# Exploring a nanobody's interface with a cold-shock protein

The target was a cold-shock protein from Actinomycetota.

Target sequence: MPQGTIKSFDHGTRSGSLVLDDMTEFAYDTATFQASALAELRIGQRVRFDLEGSGDDRRVTNLQLVSL

Starting nanobody, numbered sequentially along the chain: QVQLVESGGGLVQAGGSLRLSCAASGRTSIIDAMGWFRQAPGKEREIVGAILWLLGLTYYADSVRGRVTISRDYAQNTVYLQMNSLKPEDTAVYYCAATEPFPPRSSRDERSYDYWGQGTQVTVSS

Folding the sequences together gives this model.
Amino acid sequence: MPQGTIKSFDHGTRSGSLVLDDMTEFAYDTATFQASALAELRIGQRVRFDLEGSGDDRRVTNLQLVSL
Amino acid sequence: QVQLVESGGGLVQAGGSLRLSCAASGRTSIIDAMGWFRQAPGKEREIVGAILWLLGLTYYADSVRGRVTISRDYAQNTVYLQMNSLKPEDTAVYYCAATEPFPPRSSRDERSYDYWGQGTQVTVSS
Repeated sequence: MPQGTIKSFDHGTRSGSLVLDDMTEFAYDTATFQASALAELRIGQRVRFDLEGSGDDRRVTNLQLVSL
Repeated sequence: QVQLVESGGGLVQAGGSLRLSCAASGRTSIIDAMGWFRQAPGKEREIVGAILWLLGLTYYADSVRGRVTISRDYAQNTVYLQMNSLKPEDTAVYYCAATEPFPPRSSRDERSYDYWGQGTQVTVSS
């Protein structure tokens, strides 16, 4: 299960982006955020997630906070 | 609106070092990432590296990894590119660029950058 860091969270759309340690970036959409059951995400939070699909069209799913 | 101004370019001998600066002004609170790009004559512009403004995470292209360091002075809205062990193939115009956080876009992709400086020439002599 890959891990990353929250880079952005738009409170209006409740969507945003995360980055891997090499600055590879993935967007997460409103549906993915809502499925996480989290109230919000903050820049700098560590998360784990799945990627569905293949190639450049991979979609972030199963977004979870990583415990300290 | 963000304005970017590069400085520090010039002529340097192979094996030497050079530090470029990029000062940002205007609505700097909207900056998500700062990147350094370069374009040699007759070649496509390429990324040198990038830094996430708030998180401080850095990326370097393979062609320069181990020879460059990007750092930021958040209080002065300035990003630096330290280049060491310079080679003649590093000769190029170097550009500073910046992204906004939305819509989410890769800071490693030139197409994500909304604001660009005028460029500064770096010439590395053999």

All structures and binding effects described here came from computation, not measurement.

## Mutant 1: Leu54Ala and Arg105Lys

Once Leu54Ala and Arg105Lys were in the binder, predicted affinity was essentially unchanged. Position 54, in the CDR2 loop, only grazed target Ile43 as either leucine or alanine. In CDR3, lysine kept arginine's positive charge and faint contact with target Glu25, and also brushed target Lys7. Little seemed to be at stake in these marginal contacts, and the starting sequence remained the best design so far.

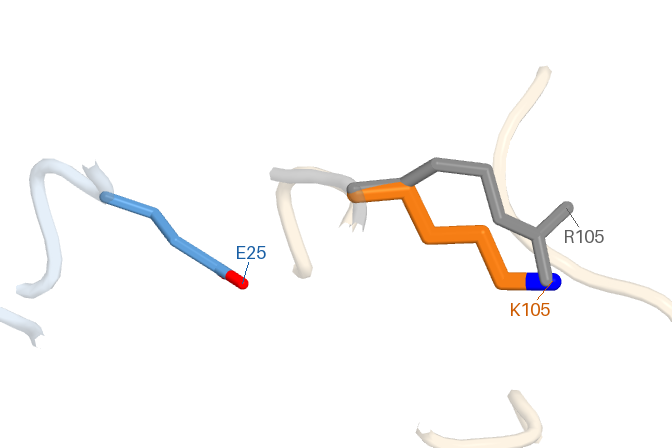
Arg105Lys beside target Glu25, with the old side chain in gray, the new one in orange and the target in blue. Throughout, dashed lines are the polar contacts of just the one model drawn; some don't hold up in repeat predictions, and the text doesn't count them.

## Mutant 2: Asp32Trp and Leu55Ser

The thing to know about Asp32Trp with Leu55Ser is that the pair weakened the predicted interaction. Asp32, in CDR1, had formed a salt bridge with target Lys7, while Leu55, in CDR2, had rested against target Ile43. The mutant could not be placed reliably on the target. Losing either the negative charge or the hydrophobic contact could have been responsible.

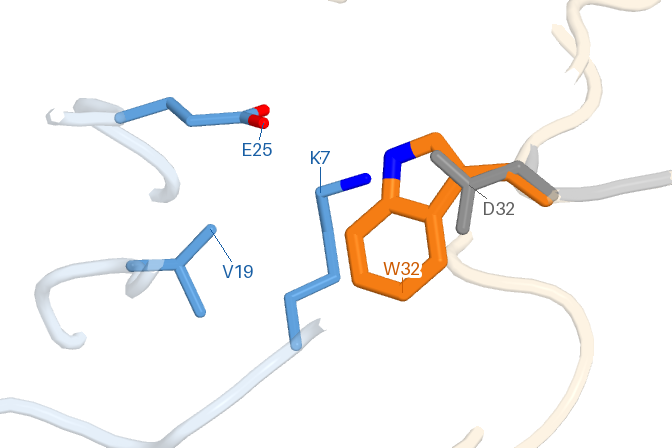
Asp32Trp laid onto the earlier design's pose, with target Lys7, Val19 and Glu25.

## Mutant 3: Leu55Asn and Leu57Tyr

The Leu55Asn and Leu57Tyr mutant was predicted to bind less tightly than the best design so far. In CDR2, Leu55 had covered target Ile43, and Leu57 had lain against target Asp21 and Met23. The new contacts were uncertain. Polar asparagine may have suited the isoleucine poorly, or tyrosine may have needed too much room.

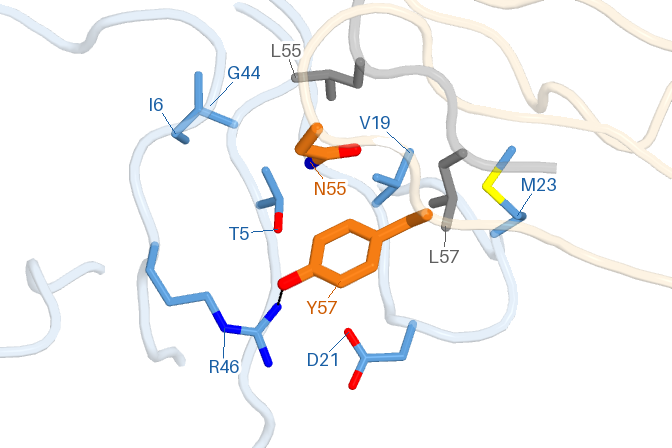
Leu57Tyr and Leu55Asn with target Thr5, Ile6, Val19, Asp21, Met23, Gly44 and Arg46.

## Mutant 4: Leu55Met and Ser106Trp

Relative to the best design so far, Leu55Met with Ser106Trp was expected to bind worse. Methionine kept a hydrophobic side chain where leucine had met target Ile43, though a more flexible one. Tryptophan added considerable bulk in CDR3, where serine had just reached target Glu25. No dependable binding arrangement emerged to show which replacement mattered.

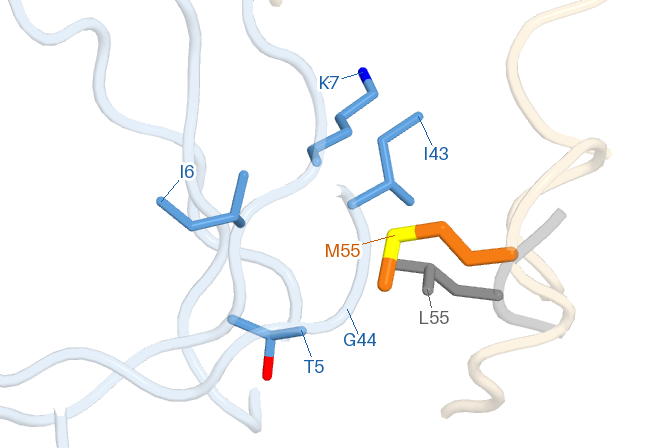
Leu55Met with target Thr5, Ile6, Lys7, Ile43 and Gly44.

## Mutant 5: Leu57Val and Pro104Tyr

With Leu57Val and Pro104Tyr in the sequence, computed affinity was lower. Leu57 had contacted target Asp21 and Met23, and Pro104, in CDR3, had sat against target Gly16 and Ser17. The mutant's placement was unresolved. Valine has a shorter reach than leucine, and exchanging proline for tyrosine may have both loosened and crowded the loop.

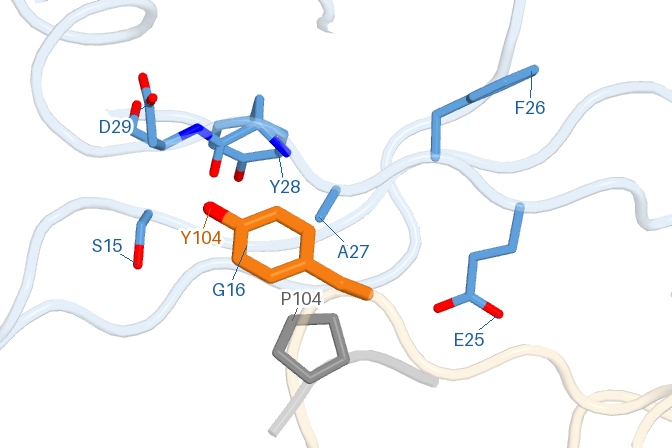
Pro104Tyr laid onto the earlier design's pose, with target Ser15, Gly16, Glu25, Phe26, Ala27, Tyr28 and Asp29.

## Mutant 6: Tyr59Ile and Arg105Ile

Together, Tyr59Ile and Arg105Ile weakened the modelled interaction. Tyr59, in CDR2, had leaned on target Met23, while Arg105 had skimmed target Glu25. Aromatic rings pair well with methionine, so losing the ring was a plausible cost, as was losing a positive charge near glutamate. Neither isoleucine could be located with confidence.

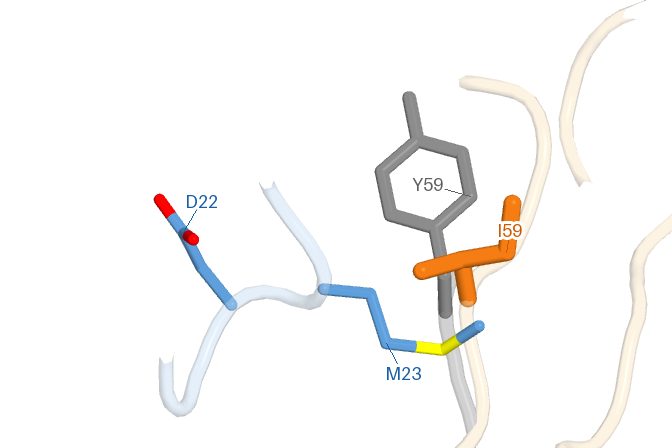
Tyr59Ile with target Asp22 and Met23.

## Mutant 7: Ser107Tyr

The Ser107Tyr mutant was predicted to bind more tightly than the best design so far. Serine at this CDR3 position had scarcely reached target Met23 and Glu25. Tyrosine lay against target Val19, Met23 and Glu25 and hydrogen-bonded to Lys7 and Glu25, while its backbone bonded to that of Met23. A large ring with a polar tip apparently suited this hydrophobic patch bordered by charges.

Elsewhere, binder Leu57 traded target Met23 for Thr5, Tyr59 gained contact with target Asp22, and Arg105 formed a backbone-to-backbone hydrogen bond with target Glu25. Binder Asp32 and Leu52 lost their close packing with target Lys7. This mutant became the best design so far.

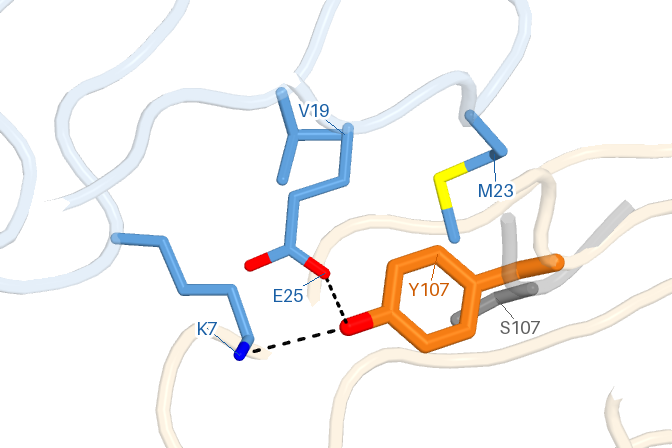
Ser107Tyr with target Lys7, Val19, Met23 and Glu25, the old binder laid onto the new pose.

## Mutant 8: Pro101Ser

Compared with the design now carrying Tyr107, Pro101Ser was expected to bind worse. Proline, in CDR3, had only brushed target Lys7, whereas serine hydrogen-bonded to it. However, binder Tyr107 lost its packing against target Glu25. Proline's rigidity may have supported the loop in a way that the added hydrogen bond could not repay.

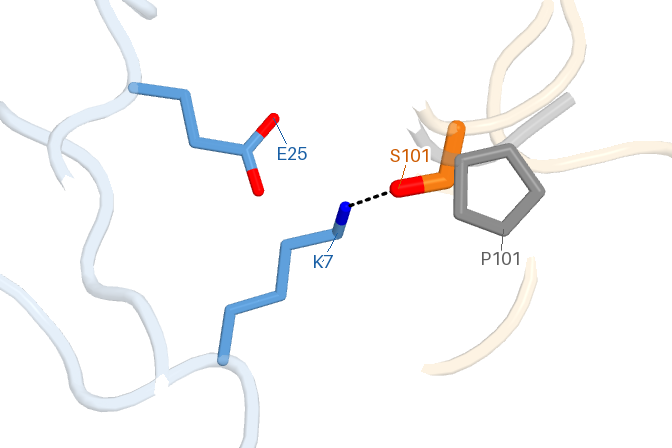
Pro101Ser with target Lys7 and Glu25.

## Mutant 9: Asp32Tyr and Ala50Tyr

Once Asp32Tyr and Ala50Tyr were introduced, predicted affinity was far lower. Asp32 had sat near the like charge of target Glu25, but had also supplied the salt bridge to target Lys7. Ala50, in CDR2, had lightly touched target Met23. No reliable complex emerged; the lost charge pairing, crowding where a small alanine had been, or both could explain the drop.

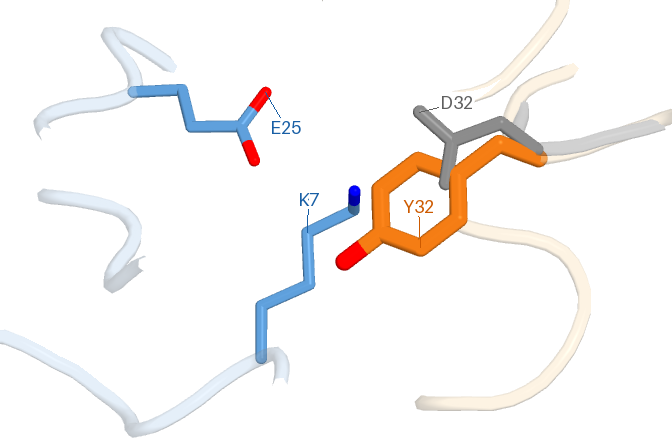
Asp32Tyr laid onto the earlier design's pose, with target Lys7 and Glu25.

## Mutant 10: Pro103Val and Tyr107Ser

The main point about Pro103Val with Tyr107Ser is that it weakened the computed interaction. Pro103, in CDR3, had pressed against target Glu25, and Tyr107 had engaged target Lys7, Val19, Met23 and Glu25. The new contacts were unclear. Undoing the earlier tyrosine gain was a likely cause, although valine may have contributed.

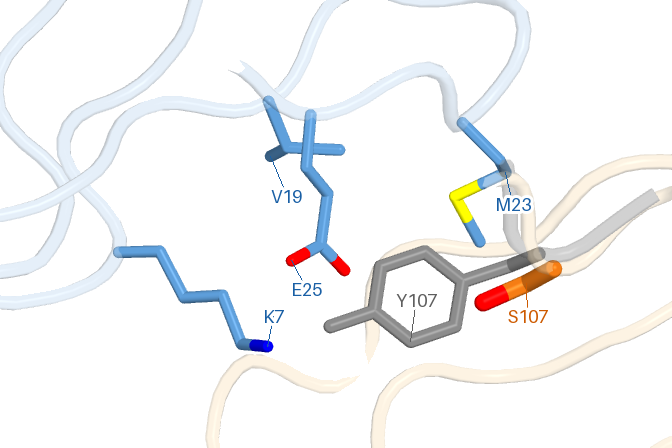
Tyr107Ser with target Lys7, Val19, Met23 and Glu25.

## Mutant 11: Ile51Met and Leu52Met

The Ile51Met and Leu52Met mutant was modelled as binding less tightly than the best design so far. In CDR2, position 51 stayed in glancing contact with target Met23. Met52 kept leucine's contacts with target Val19 and Met23 and added Lys7, but binder Tyr107 no longer rested against target Glu25. That loss, or the cost of ordering flexible methionines, may have outweighed the added contact.

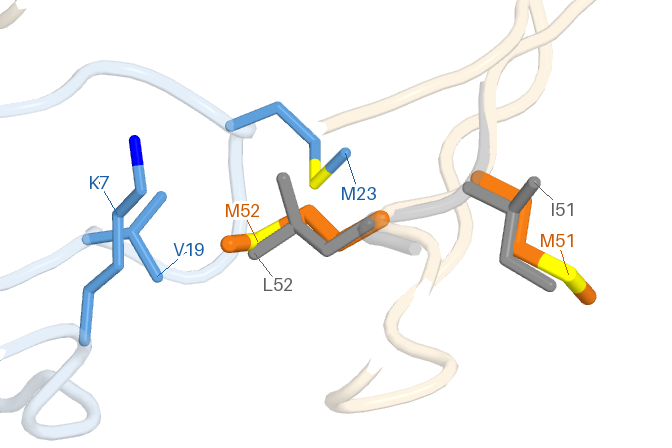
Leu52Met and Ile51Met with target Lys7, Val19 and Met23.

## Mutant 12: Ser106Asn and Tyr107Ser

Relative to the best design so far, Ser106Asn with Tyr107Ser was predicted to bind worse. Ser106 had merely skirted target Met23 and Thr24, whereas Tyr107 had provided packing and hydrogen bonds around target Met23 and Glu25. The mutant had no trustworthy placement. Suspicion again fell on losing the ring, with asparagine's own effect unknown.

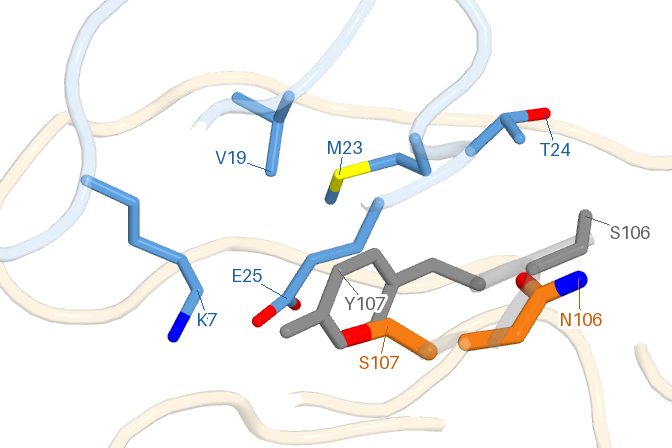
Tyr107Ser and Ser106Asn with target Lys7, Val19, Met23, Thr24 and Glu25.

## Mutant 13: Arg105Gly and Ser106Gly

With Arg105Gly and Ser106Gly in place, computed affinity fell. The backbone of Arg105 had hydrogen-bonded to that of Glu25 in a target strand, and Ser106 had grazed target Met23 and Thr24. Glycine can still make backbone bonds, but adjacent glycines may have left the loop too mobile to hold them. The resulting geometry was uncertain.

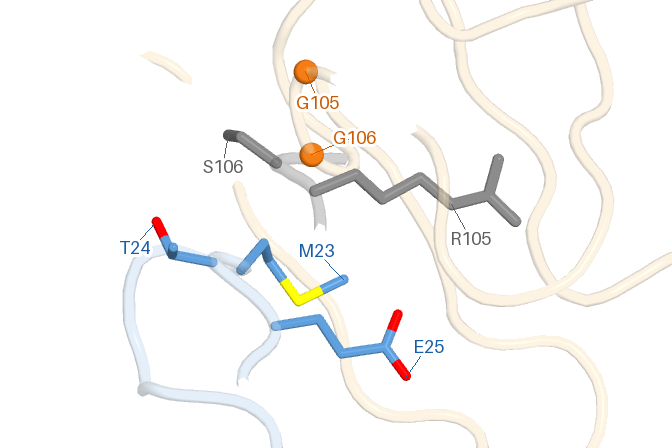
Arg105Gly and Ser106Gly laid onto the earlier design's pose, with target Met23, Thr24 and Glu25.

## Mutant 14: Ile51Val and Tyr107Arg

The combined effect of Ile51Val and Tyr107Arg was a weaker predicted interaction. Ile51 had made only slight contact with target Met23. Arginine at 107 could in principle pair with target Glu25, but it lacked the ring that had covered target Val19 and Met23, and target Lys7 might have repelled it. The mutant's contacts were too uncertain to check this.

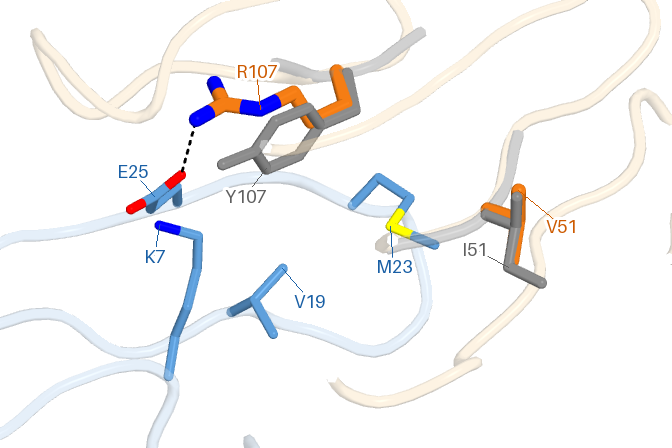
Tyr107Arg and Ile51Val with target Lys7, Val19, Met23 and Glu25.

## Mutant 15: Pro104Phe and Arg108Lys

The Pro104Phe and Arg108Lys mutant was expected to bind less tightly than the best design so far. By this stage, Pro104 only brushed target Glu25 and Phe26. Arg108, also in CDR3, held target Asp22 through packing, a salt bridge and a hydrogen bond to its backbone. The mutant could not be positioned confidently. Lysine kept the charge but perhaps not arginine's bonding geometry, and phenylalanine may have reshaped the loop.

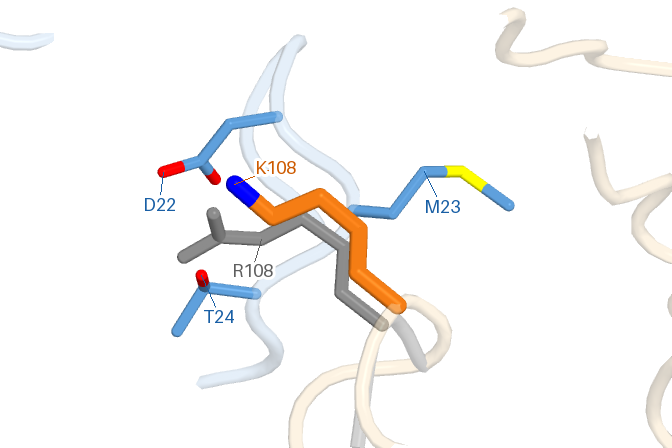
Arg108Lys with target Asp22, Met23 and Thr24.

## Mutant 16: Leu52Tyr

Against the best design so far, Leu52Tyr was predicted to bind far worse. Leucine had nestled against target Val19 and Met23, and with tyrosine no convincing arrangement emerged. Because this replacement came alone, the loss belonged to position 52. A rigid, polar-tipped ring probably fitted badly in a hydrophobic patch already shared with binder Tyr107.

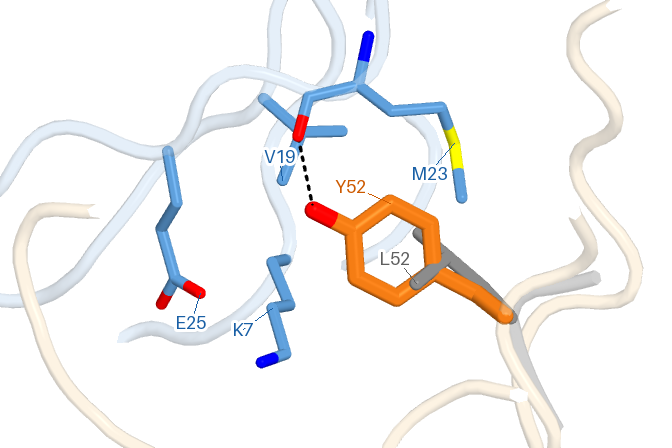
Leu52Tyr with target Lys7, Val19, Met23 and Glu25.

## Mutant 17: Ile31Leu and Ser106Asn

Once Ile31Leu and Ser106Asn were in the sequence, predicted affinity was higher. Position 31, in CDR1, had no lasting target contact before or after, and Asn106 grazed target Met23 and Thr24 as serine had. Neighboring Arg105 gained a further backbone hydrogen bond to target Glu25, suggesting a subtle loop adjustment. Neither replacement could be credited alone, and both were carried forward.

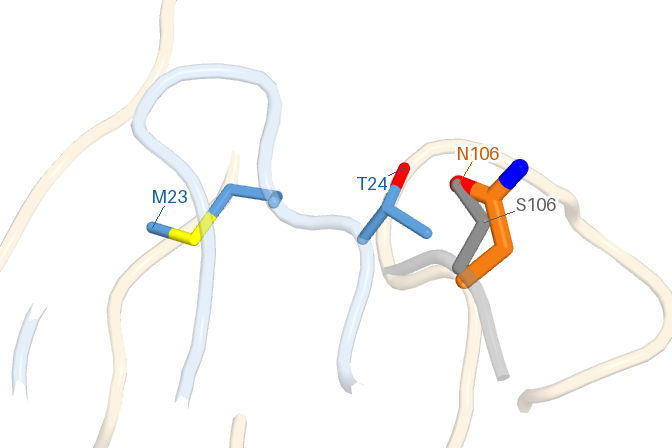
Ser106Asn with target Met23 and Thr24.

## Mutant 18: Leu54Glu and Phe102Gly

The thing to know about Leu54Glu with Phe102Gly is that the pair greatly strengthened the predicted interaction. In the best design so far, neither Leu54 in CDR2 nor Phe102 in CDR3 had a persistent target contact. Glu54 just reached target Ile43, and Gly102 made no steady contact, so their own contacts did not explain the gain.

Elsewhere, binder Leu57 returned from target Thr5 to Met23, Pro104 settled against target Phe26, and Tyr107 gained packing with target Lys7. Binder Asp32 was no longer close to the like charge of target Glu25. Glycine may have let CDR3 seat more comfortably, although its effect could not be separated from glutamate's. Both replacements were kept.

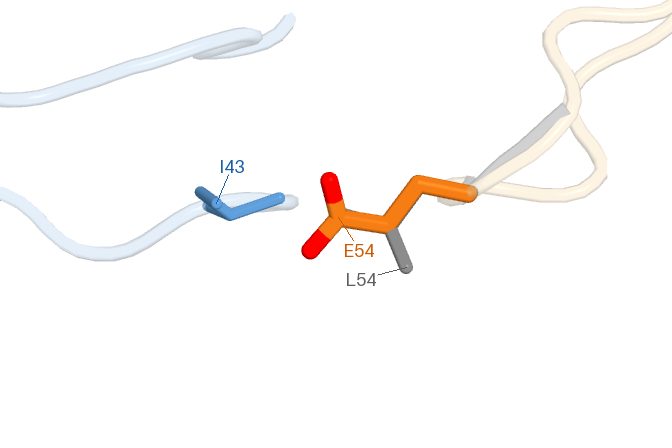
Leu54Glu with target Ile43.

## The final design

The best design overall carried Ile31Leu, Leu54Glu, Phe102Gly, Ser106Asn and Ser107Tyr. It was predicted to bind far better than the starting nanobody, with moderate confidence in the modelled interface.

Final sequence: QVQLVESGGGLVQAGGSLRLSCAASGRTSILDAMGWFRQAPGKEREIVGAILWELGLTYYADSVRGRVTISRDYAQNTVYLQMNSLKPEDTAVYYCAATEPGPPRNYRDERSYDYWGQGTQVTVSS

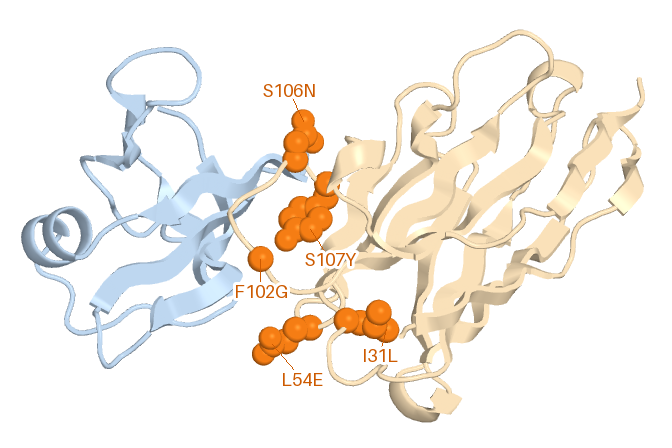
The whole final complex, with the target in pale blue, the binder in pale orange and side chains that differ from the start as orange spheres.

## What this target wants from a binder

The predictions favored hydrophobic and aromatic side chains around target Val19 and Met23. The clearest single gain was tyrosine at binder position 107, which combined packing with hydrogen bonding. In CDR2, Leu52, Leu57 and Tyr59 gathered around target Met23, while Leu55 covered target Ile43.

Around that patch, the favored design paired binder Asp32 with target Lys7, and binder Arg108 with target Asp22. CDR3 met the target strand through backbone hydrogen bonds from positions 105 and 107, with Pro104 against target Glu25, Phe26 and Ala27. Most positions were changed only in pairs, so their individual preferences remained inferences.

The predictions argued directly against tyrosine at 52 and serine at 101. They also disfavored combinations that removed Tyr107, put an aromatic residue at 32, replaced Leu55 or placed glycines at both 105 and 106. They favored keeping the main contact residues while varying positions with little direct contact, as in the pairs at 31 and 106 and at 54 and 102.